Nanobody substitutions against Thalassotalea cytidine deaminase

Target, cytidine deaminase from Thalassotalea: MENIDALVSAAKVAYKNAYAPYSQFQVGASLMTKDQQIFNGCNVENASYGLGVCAERNCIANAVVMGNQTFEHLVVYTEQEKLTPPCGACRQVIAEFMPEDGKVTSVNHLNQQKHWSVADLLPDAFLSKDLI

Starting nanobody binder, numbered sequentially along the chain: EVKLVESGGGLVQPGGSLRLSCAASGSTFRFLLMGWYRQTPGKQRDLVADITNNGKTSYGDSVKGRFTISRDNTKNTVYLQMNSLKPEDTAVYYCYGLNENFRQYWGQGTQVTVSS

Structure prediction before any mutation:
Amino acid sequence: MENIDALVSAAKVAYKNAYAPYSQFQVGASLMTKDQQIFNGCNVENASYGLGVCAERNCIANAVVMGNQTFEHLVVYTEQEKLTPPCGACRQVIAEFMPEDGKVTSVNHLNQQKHWSVADLLPDAFLSKDLI
Amino acid sequence: EVKLVESGGGLVQPGGSLRLSCAASGSTFRFLLMGWYRQTPGKQRDLVADITNNGKTSYGDSVKGRFTISRDNTKNTVYLQMNSLKPEDTAVYYCYGLNENFRQYWGQGTQVTVSS
């Protein structure tokens, strides 16, 4: 699919620029808005490990700064054989901005892919509708 | 209109070398990523090599150590130095670019044939 190729390439660019001196584990992410704009982000580590920010969250923050709050597809790119799903914190952030049927894809340098819906990653998520 | 124009393809004997070039014309947009894919009949395009605007590279496993990608940002041109060519490297080589707005551009392709 032509749109997935652009997302993968954008995530790869972000991956190559990741700041991961402590783990040596670089991650890139990209997302597509409903109107087909693409944004990317990479993980940015910190010597205080709890202050590190994952690629998915940085990607979403980039899109939000640019005025976008509704996303239909998020791609995560790594260069390992194992296709790593988003971590738990990232799943909660993804669920905040993406619909339950939104697509999340993990892809590696071997072009292997695994796909989830947002609902697959965080079923029965605590969302704004749960705040009354 | 932005066009990617490949050159440098051709026929070469096993063990030989070729240098591919790809120049972008018709735009001043910066490319975040430029590179090369190749395709043999009946198969999908495979990454050969790519390079970011700040020089970070990736190579397909089958070409690592034999091919070197480079780029000249002032000319929006990417180069692929192909050494130690094998018959398995025979393919159409496509130039690829991803611009600052994440739009993809493809060249028309150039044939590389490695045969005695």

All structures and binding effects described here were computed, and none was measured.

1. F29L, in the binder's CDR1, was predicted to stabilize the complex and became the incumbent. Neither phenylalanine nor leucine held a lasting contact with the target, so the contacts did not explain the gain.

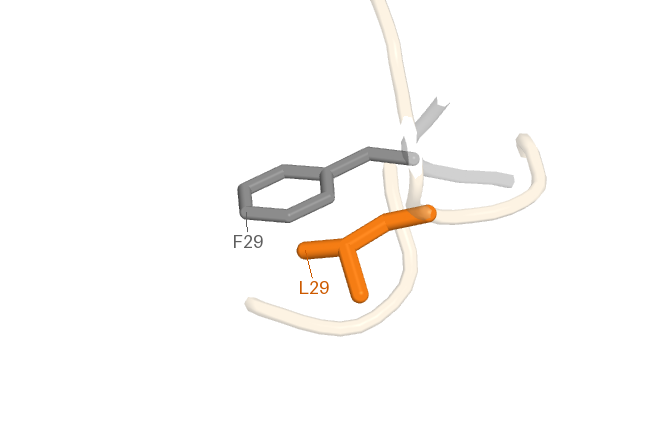
Binder substitution F29L, with the old side chain gray and the new one orange; target residues, blue in close-ups, are too distant to be drawn here. Throughout, dashed lines are the polar contacts of just the one model drawn; the discussion ignores those that don't recur across predictions.

2. F102G was predicted to be very harmful. In CDR3, F102 had rested against target A10 on a helix and I38 and N40 on a strand. With glycine, the binder could not be placed reliably. Losing the ring probably removed an important hydrophobic anchor, and glycine may also have loosened the loop.

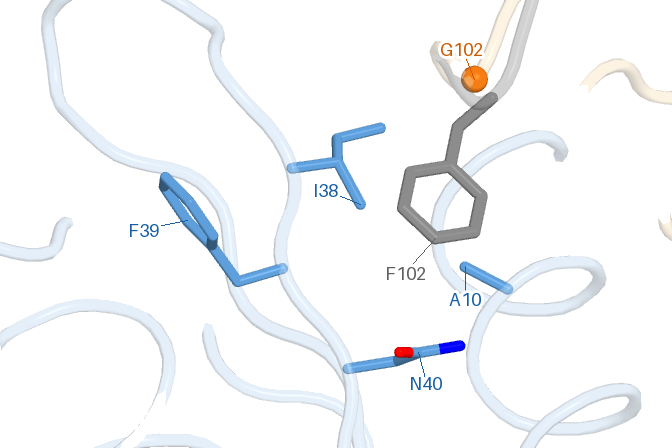
F102G overlaid on the incumbent's structure, with target A10, I38, F39 and N40.

3. With Q104D, the modelled interaction got weaker. This CDR3 residue left target D5 and A6 for M1, perhaps because its new negative charge was repelled by D5. Binder L33 gained contact with target K16, but binder L32 lost target V13, and the hydrogen bonds from binder N54 and K56 to target N17 and the K16 backbone disappeared.

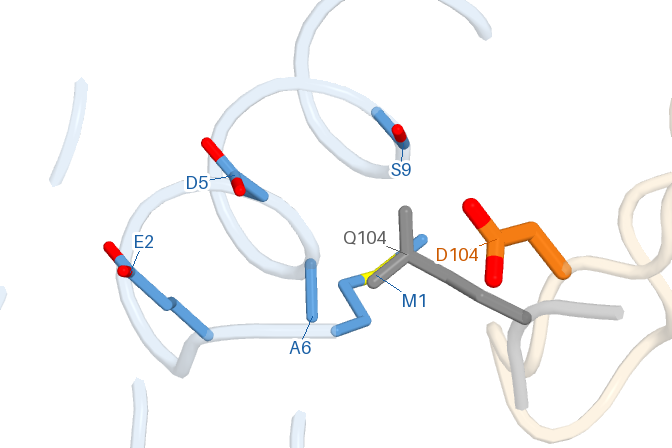
Q104D beside target M1, E2, D5, A6 and S9.

4. N54H/Q104M left predicted binding about the same and was not kept. In CDR2, histidine gave up the hydrogen bond to target N17, while M104 retained target D5 and A6 and added S9. Binder L98 reached target A10, but binder T57 and Y96 lost their hydrogen bonds to target K16 and S9. Extra packing may have offset the lost polar contacts.

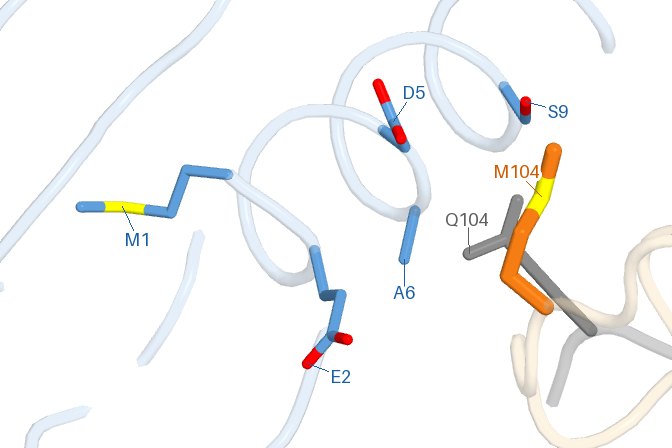
Q104M with target M1, E2, D5, A6 and S9.

5. D50Y/Q104Y was predicted to destabilize the complex severely, and no dependable binding arrangement emerged. In CDR2, D50 had formed salt bridges with target K12 and K16, which a neutral tyrosine cannot replace. That loss was a plausible cause, although a bulky ring at binder position 104, next to target D5 and A6, could also have contributed.

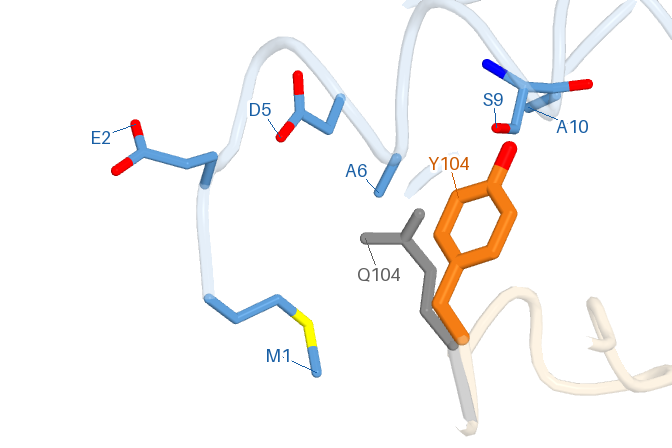
Q104Y overlaid on the incumbent's structure, with target M1, E2, D5, A6, S9 and A10.

6. The S58N/F102Y variant was predicted to bind far more weakly. In the incumbent, S58 of CDR2 hydrogen-bonded to target K16, and binder F102 lay against target A10, I38 and N40. The variant's placement was uncertain, and this step alone could not separate the effects of the two larger side chains.

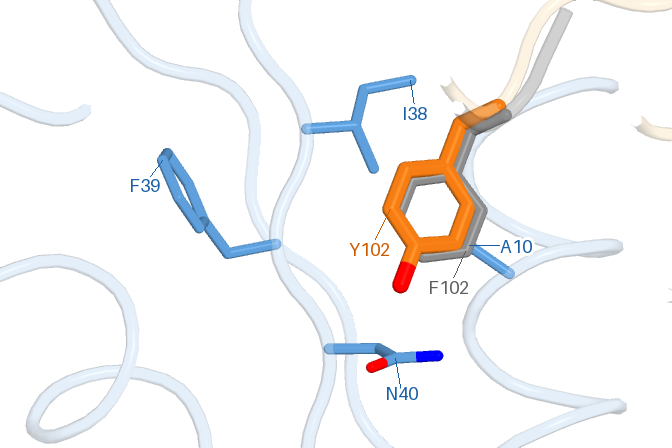
F102Y near target A10, I38, F39 and N40.

7. F102Y alone was predicted to be harmful, though less so than the pair. Tyrosine stayed against target A10 and I38 and made a hydrogen bond to N40, while binder T57 lost its backbone hydrogen bond to target K16. The new bond may not have repaid the cost of removing water from the hydroxyl. Comparison with step 6 suggested that S58N had added damage, at least alongside Y102.

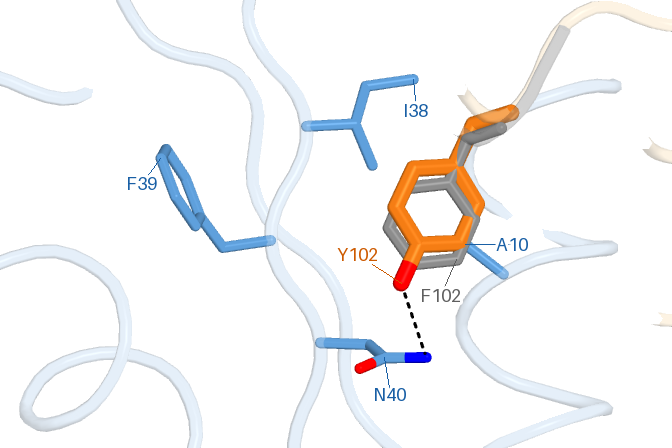
F102Y shown with target A10, I38, F39 and N40.

8. The modelled interaction got much weaker with D50W/L98Q, and the binder had no well-defined position. Tryptophan removed the charge that had paired with target K12 and K16, while glutamine made a nonpolar CDR3 contact with target S9 polar. Either could have mattered, but the resemblance to step 5 cast suspicion on the loss of D50.

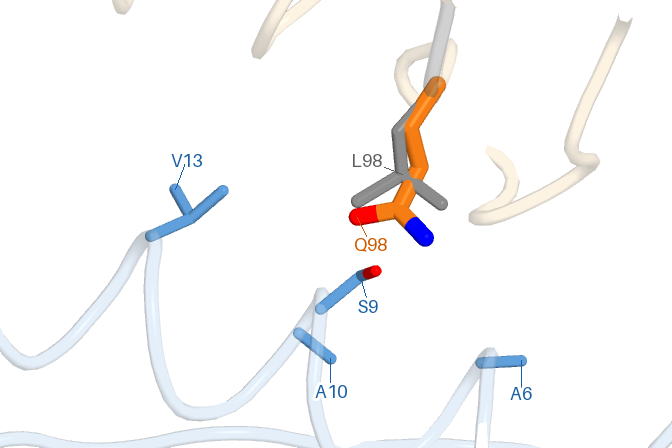
L98Q superimposed on the incumbent's structure, with target A6, S9, A10 and V13.

9. T57E was predicted to be harmless but offered no clear gain, so the incumbent stayed. The backbone hydrogen bond from this CDR2 residue to target K16 faded to a marginal contact. Glutamate formed no salt bridge in return: placing an acid near a lysine was not enough to pair them.

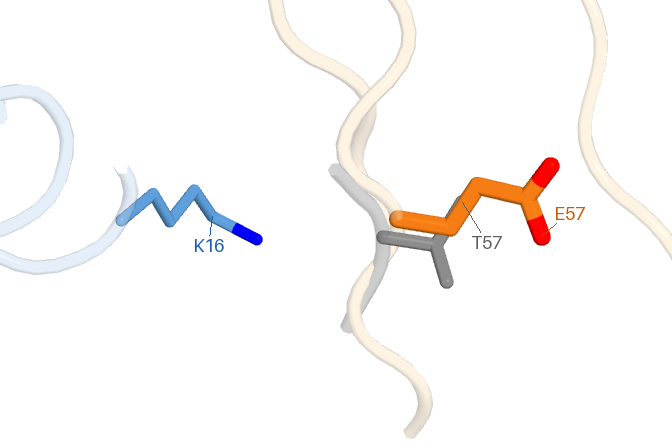
T57E next to target K16.

10. L98T was predicted to destabilize the complex. Threonine sat against target S9 just as leucine had, so the contacts offered no clear explanation. A shorter, more polar side chain may have covered this part of the helix less well.

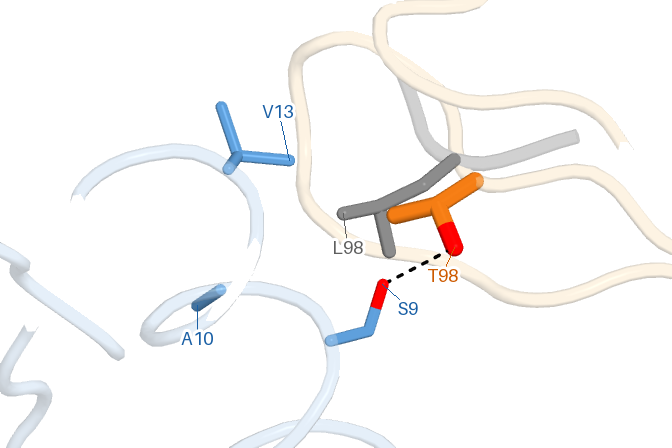
L98T with target S9, A10 and V13.

11. For L33S/L98R, the prediction was much weaker binding, with no trustworthy model of the interface. Binder L33, in CDR1, had leaned on target V13, and binder L98 on target S9. Serine offers little nonpolar surface and arginine carries a charge that is costly to bury, so both may have undermined the packing against the helix.

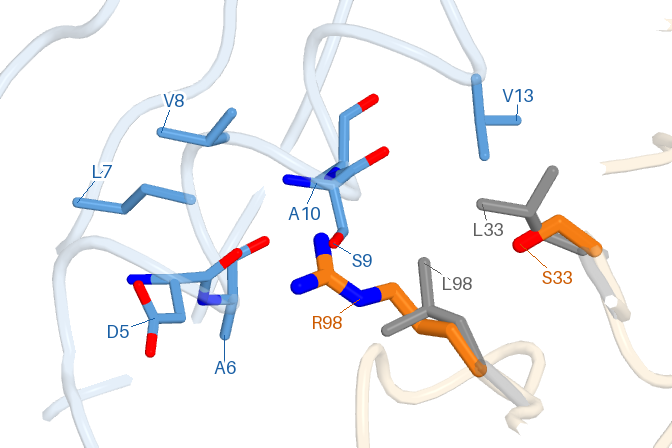
L33S/L98R overlaid on the incumbent's structure, with target D5 through A10 and V13.

12. T52K was predicted to destabilize the complex greatly. The small CDR2 threonine had nestled against target K16, whereas the lysine variant could not be positioned with any certainty. A long, positive side chain probably crowded or repelled target K12 and K16.

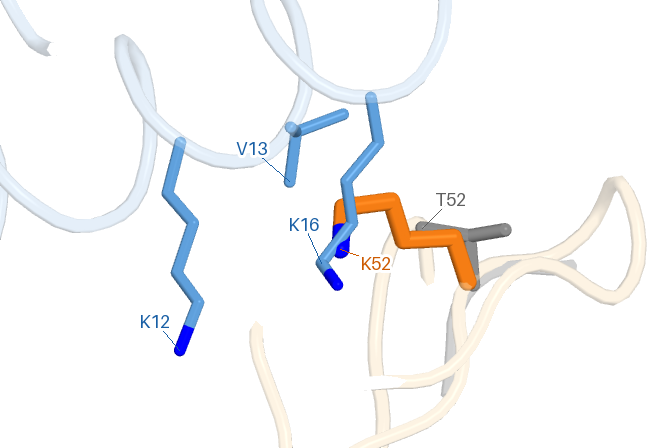
T52K superimposed on the incumbent's structure, with target K12, V13 and K16.

13. L32D/S58G was predicted to bind more tightly, and both substitutions joined F29L in the incumbent. In CDR1, D32 only grazed target V13, where leucine had packed. G58 kept just a faint contact with target K16 in place of serine's hydrogen bond, and binder K56 lost its bond to the K16 backbone. These losses did not explain the gain, and neither substitution could be credited alone.

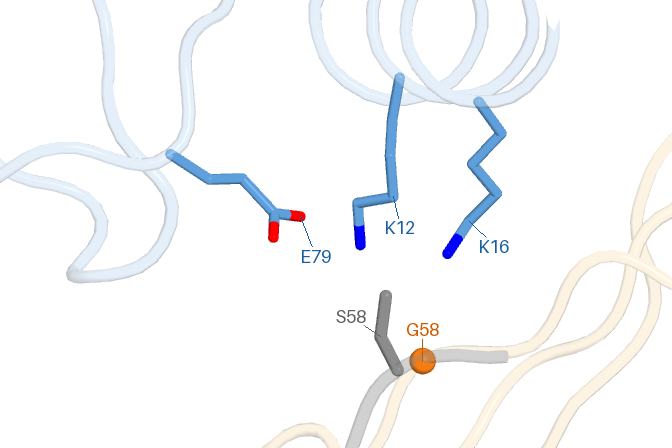
S58G with target K12, K16 and E79.

14. With T57V/Q104L, the modelled interaction got stronger, and the pair was carried into the incumbent. V57 only brushed target K16, as T57 had by this stage. L104 kept glutamine's contacts with target D5 and A6, where a nonpolar side chain may have fitted better. Elsewhere, binder D32 settled against target V13, binder L33 reached target K16, and framework Y37 hydrogen-bonded to target K12, while binder Y96 lost its bond to target S9. This suggested a small shift across the interface, which either substitution could have caused.

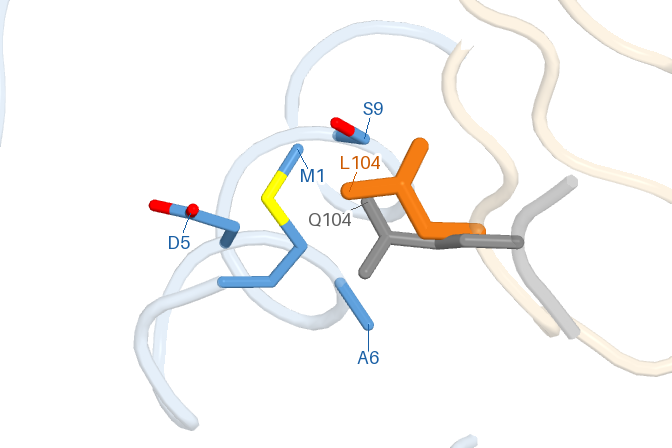
Q104L beside target M1, D5, A6 and S9.

15. D32W/D50E was predicted to be very harmful and left the binding geometry unresolved. Binder D32 had contacted target V13, and binder D50 had bridged target K12 and K16. Glutamate preserved the charge, so the trouble may have lain in its extra length, in the bulk of tryptophan, or in both.

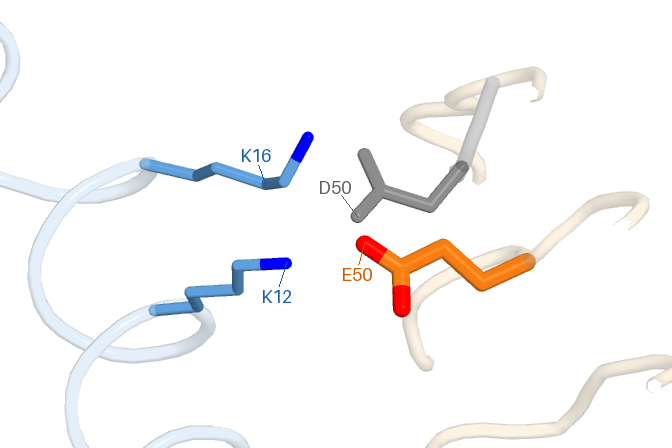
D50E with target K12 and K16.

16. L33K/G58A made the modelled interaction far weaker, and no convincing complex was obtained. Binder L33 had lain among target S9, V13 and K16, so lysine probably spoiled a hydrophobic contact while bringing like charges together. Binder G58 had scarcely reached target K16, but a cost from alanine's added methyl group could not be excluded.

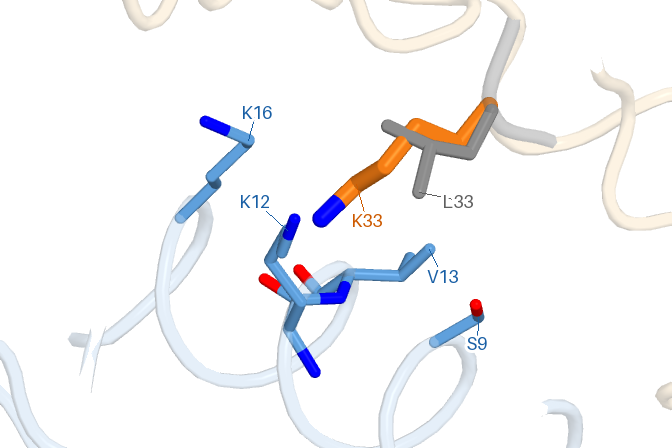
L33K overlaid on the incumbent's structure, with target S9, K12, V13 and K16.

17. D32I was predicted to be roughly neutral and was not adopted. Both side chains packed against target V13 despite their different chemistry, suggesting that this contact gained little from hydrophobicity.

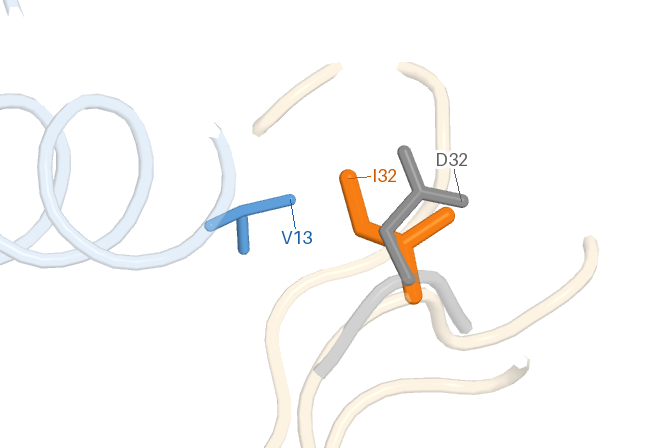
D32I next to target V13.

The best design was the incumbent from step 14, carrying F29L/L32D/T57V/S58G/Q104L. Its interface was modelled with confidence, and it was predicted to bind far more tightly than the starting nanobody.

Final binder: EVKLVESGGGLVQPGGSLRLSCAASGSTLRFDLMGWYRQTPGKQRDLVADITNNGKVGYGDSVKGRFTISRDNTKNTVYLQMNSLKPEDTAVYYCYGLNENFRLYWGQGTQVTVSS

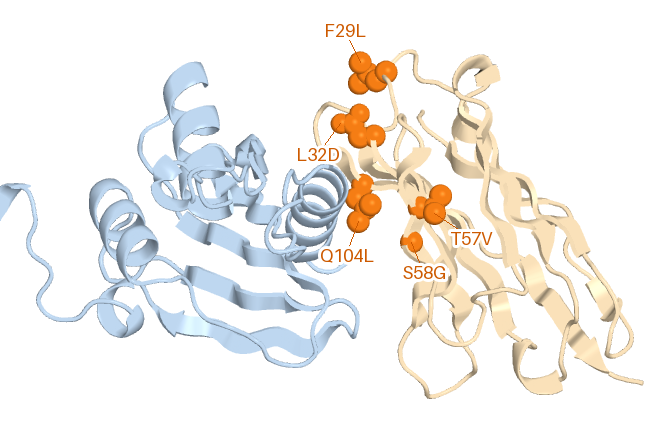
The whole final complex, with the target pale blue, the binder pale orange and side chains that differ from the start as orange spheres.

Overall, the predictions favored a binder that covered the target's helical face from D5 to N17 and reached the neighboring strand. In CDR3 they favored nonpolar side chains: F102 against target A10, I38 and N40, and L98 against target S9 and A10, both supported by single substitutions. Leucines also suited binder position 33, over target V13, and position 104, over target D5 and A6, although that evidence came from paired substitutions.

Around target K12 and K16, the favored arrangement had binder D50 supplying the opposite charge, with a small, uncharged T52 nearby. Every variant that replaced D50 was predicted to bind far more weakly, but each carried a second substitution. Binder Y37 and N54 added hydrogen bonds to target K12 and N17, binder K56 lay against target K16, and framework R45 formed a salt bridge with target D5. Binder positions 32 and 57 accepted varied chemistry, position 58 accepted glycine, and leucine was preferred at 29 for reasons the contacts did not reveal.

The predictions argued against lysine near the target's own lysines, at binder position 52 and probably 33, and against aspartate at 104, near target D5. They also favored avoiding asparagine at binder position 58, at least alongside Y102, polar replacements for L98, and either removing the F102 ring or adding a hydroxyl to it.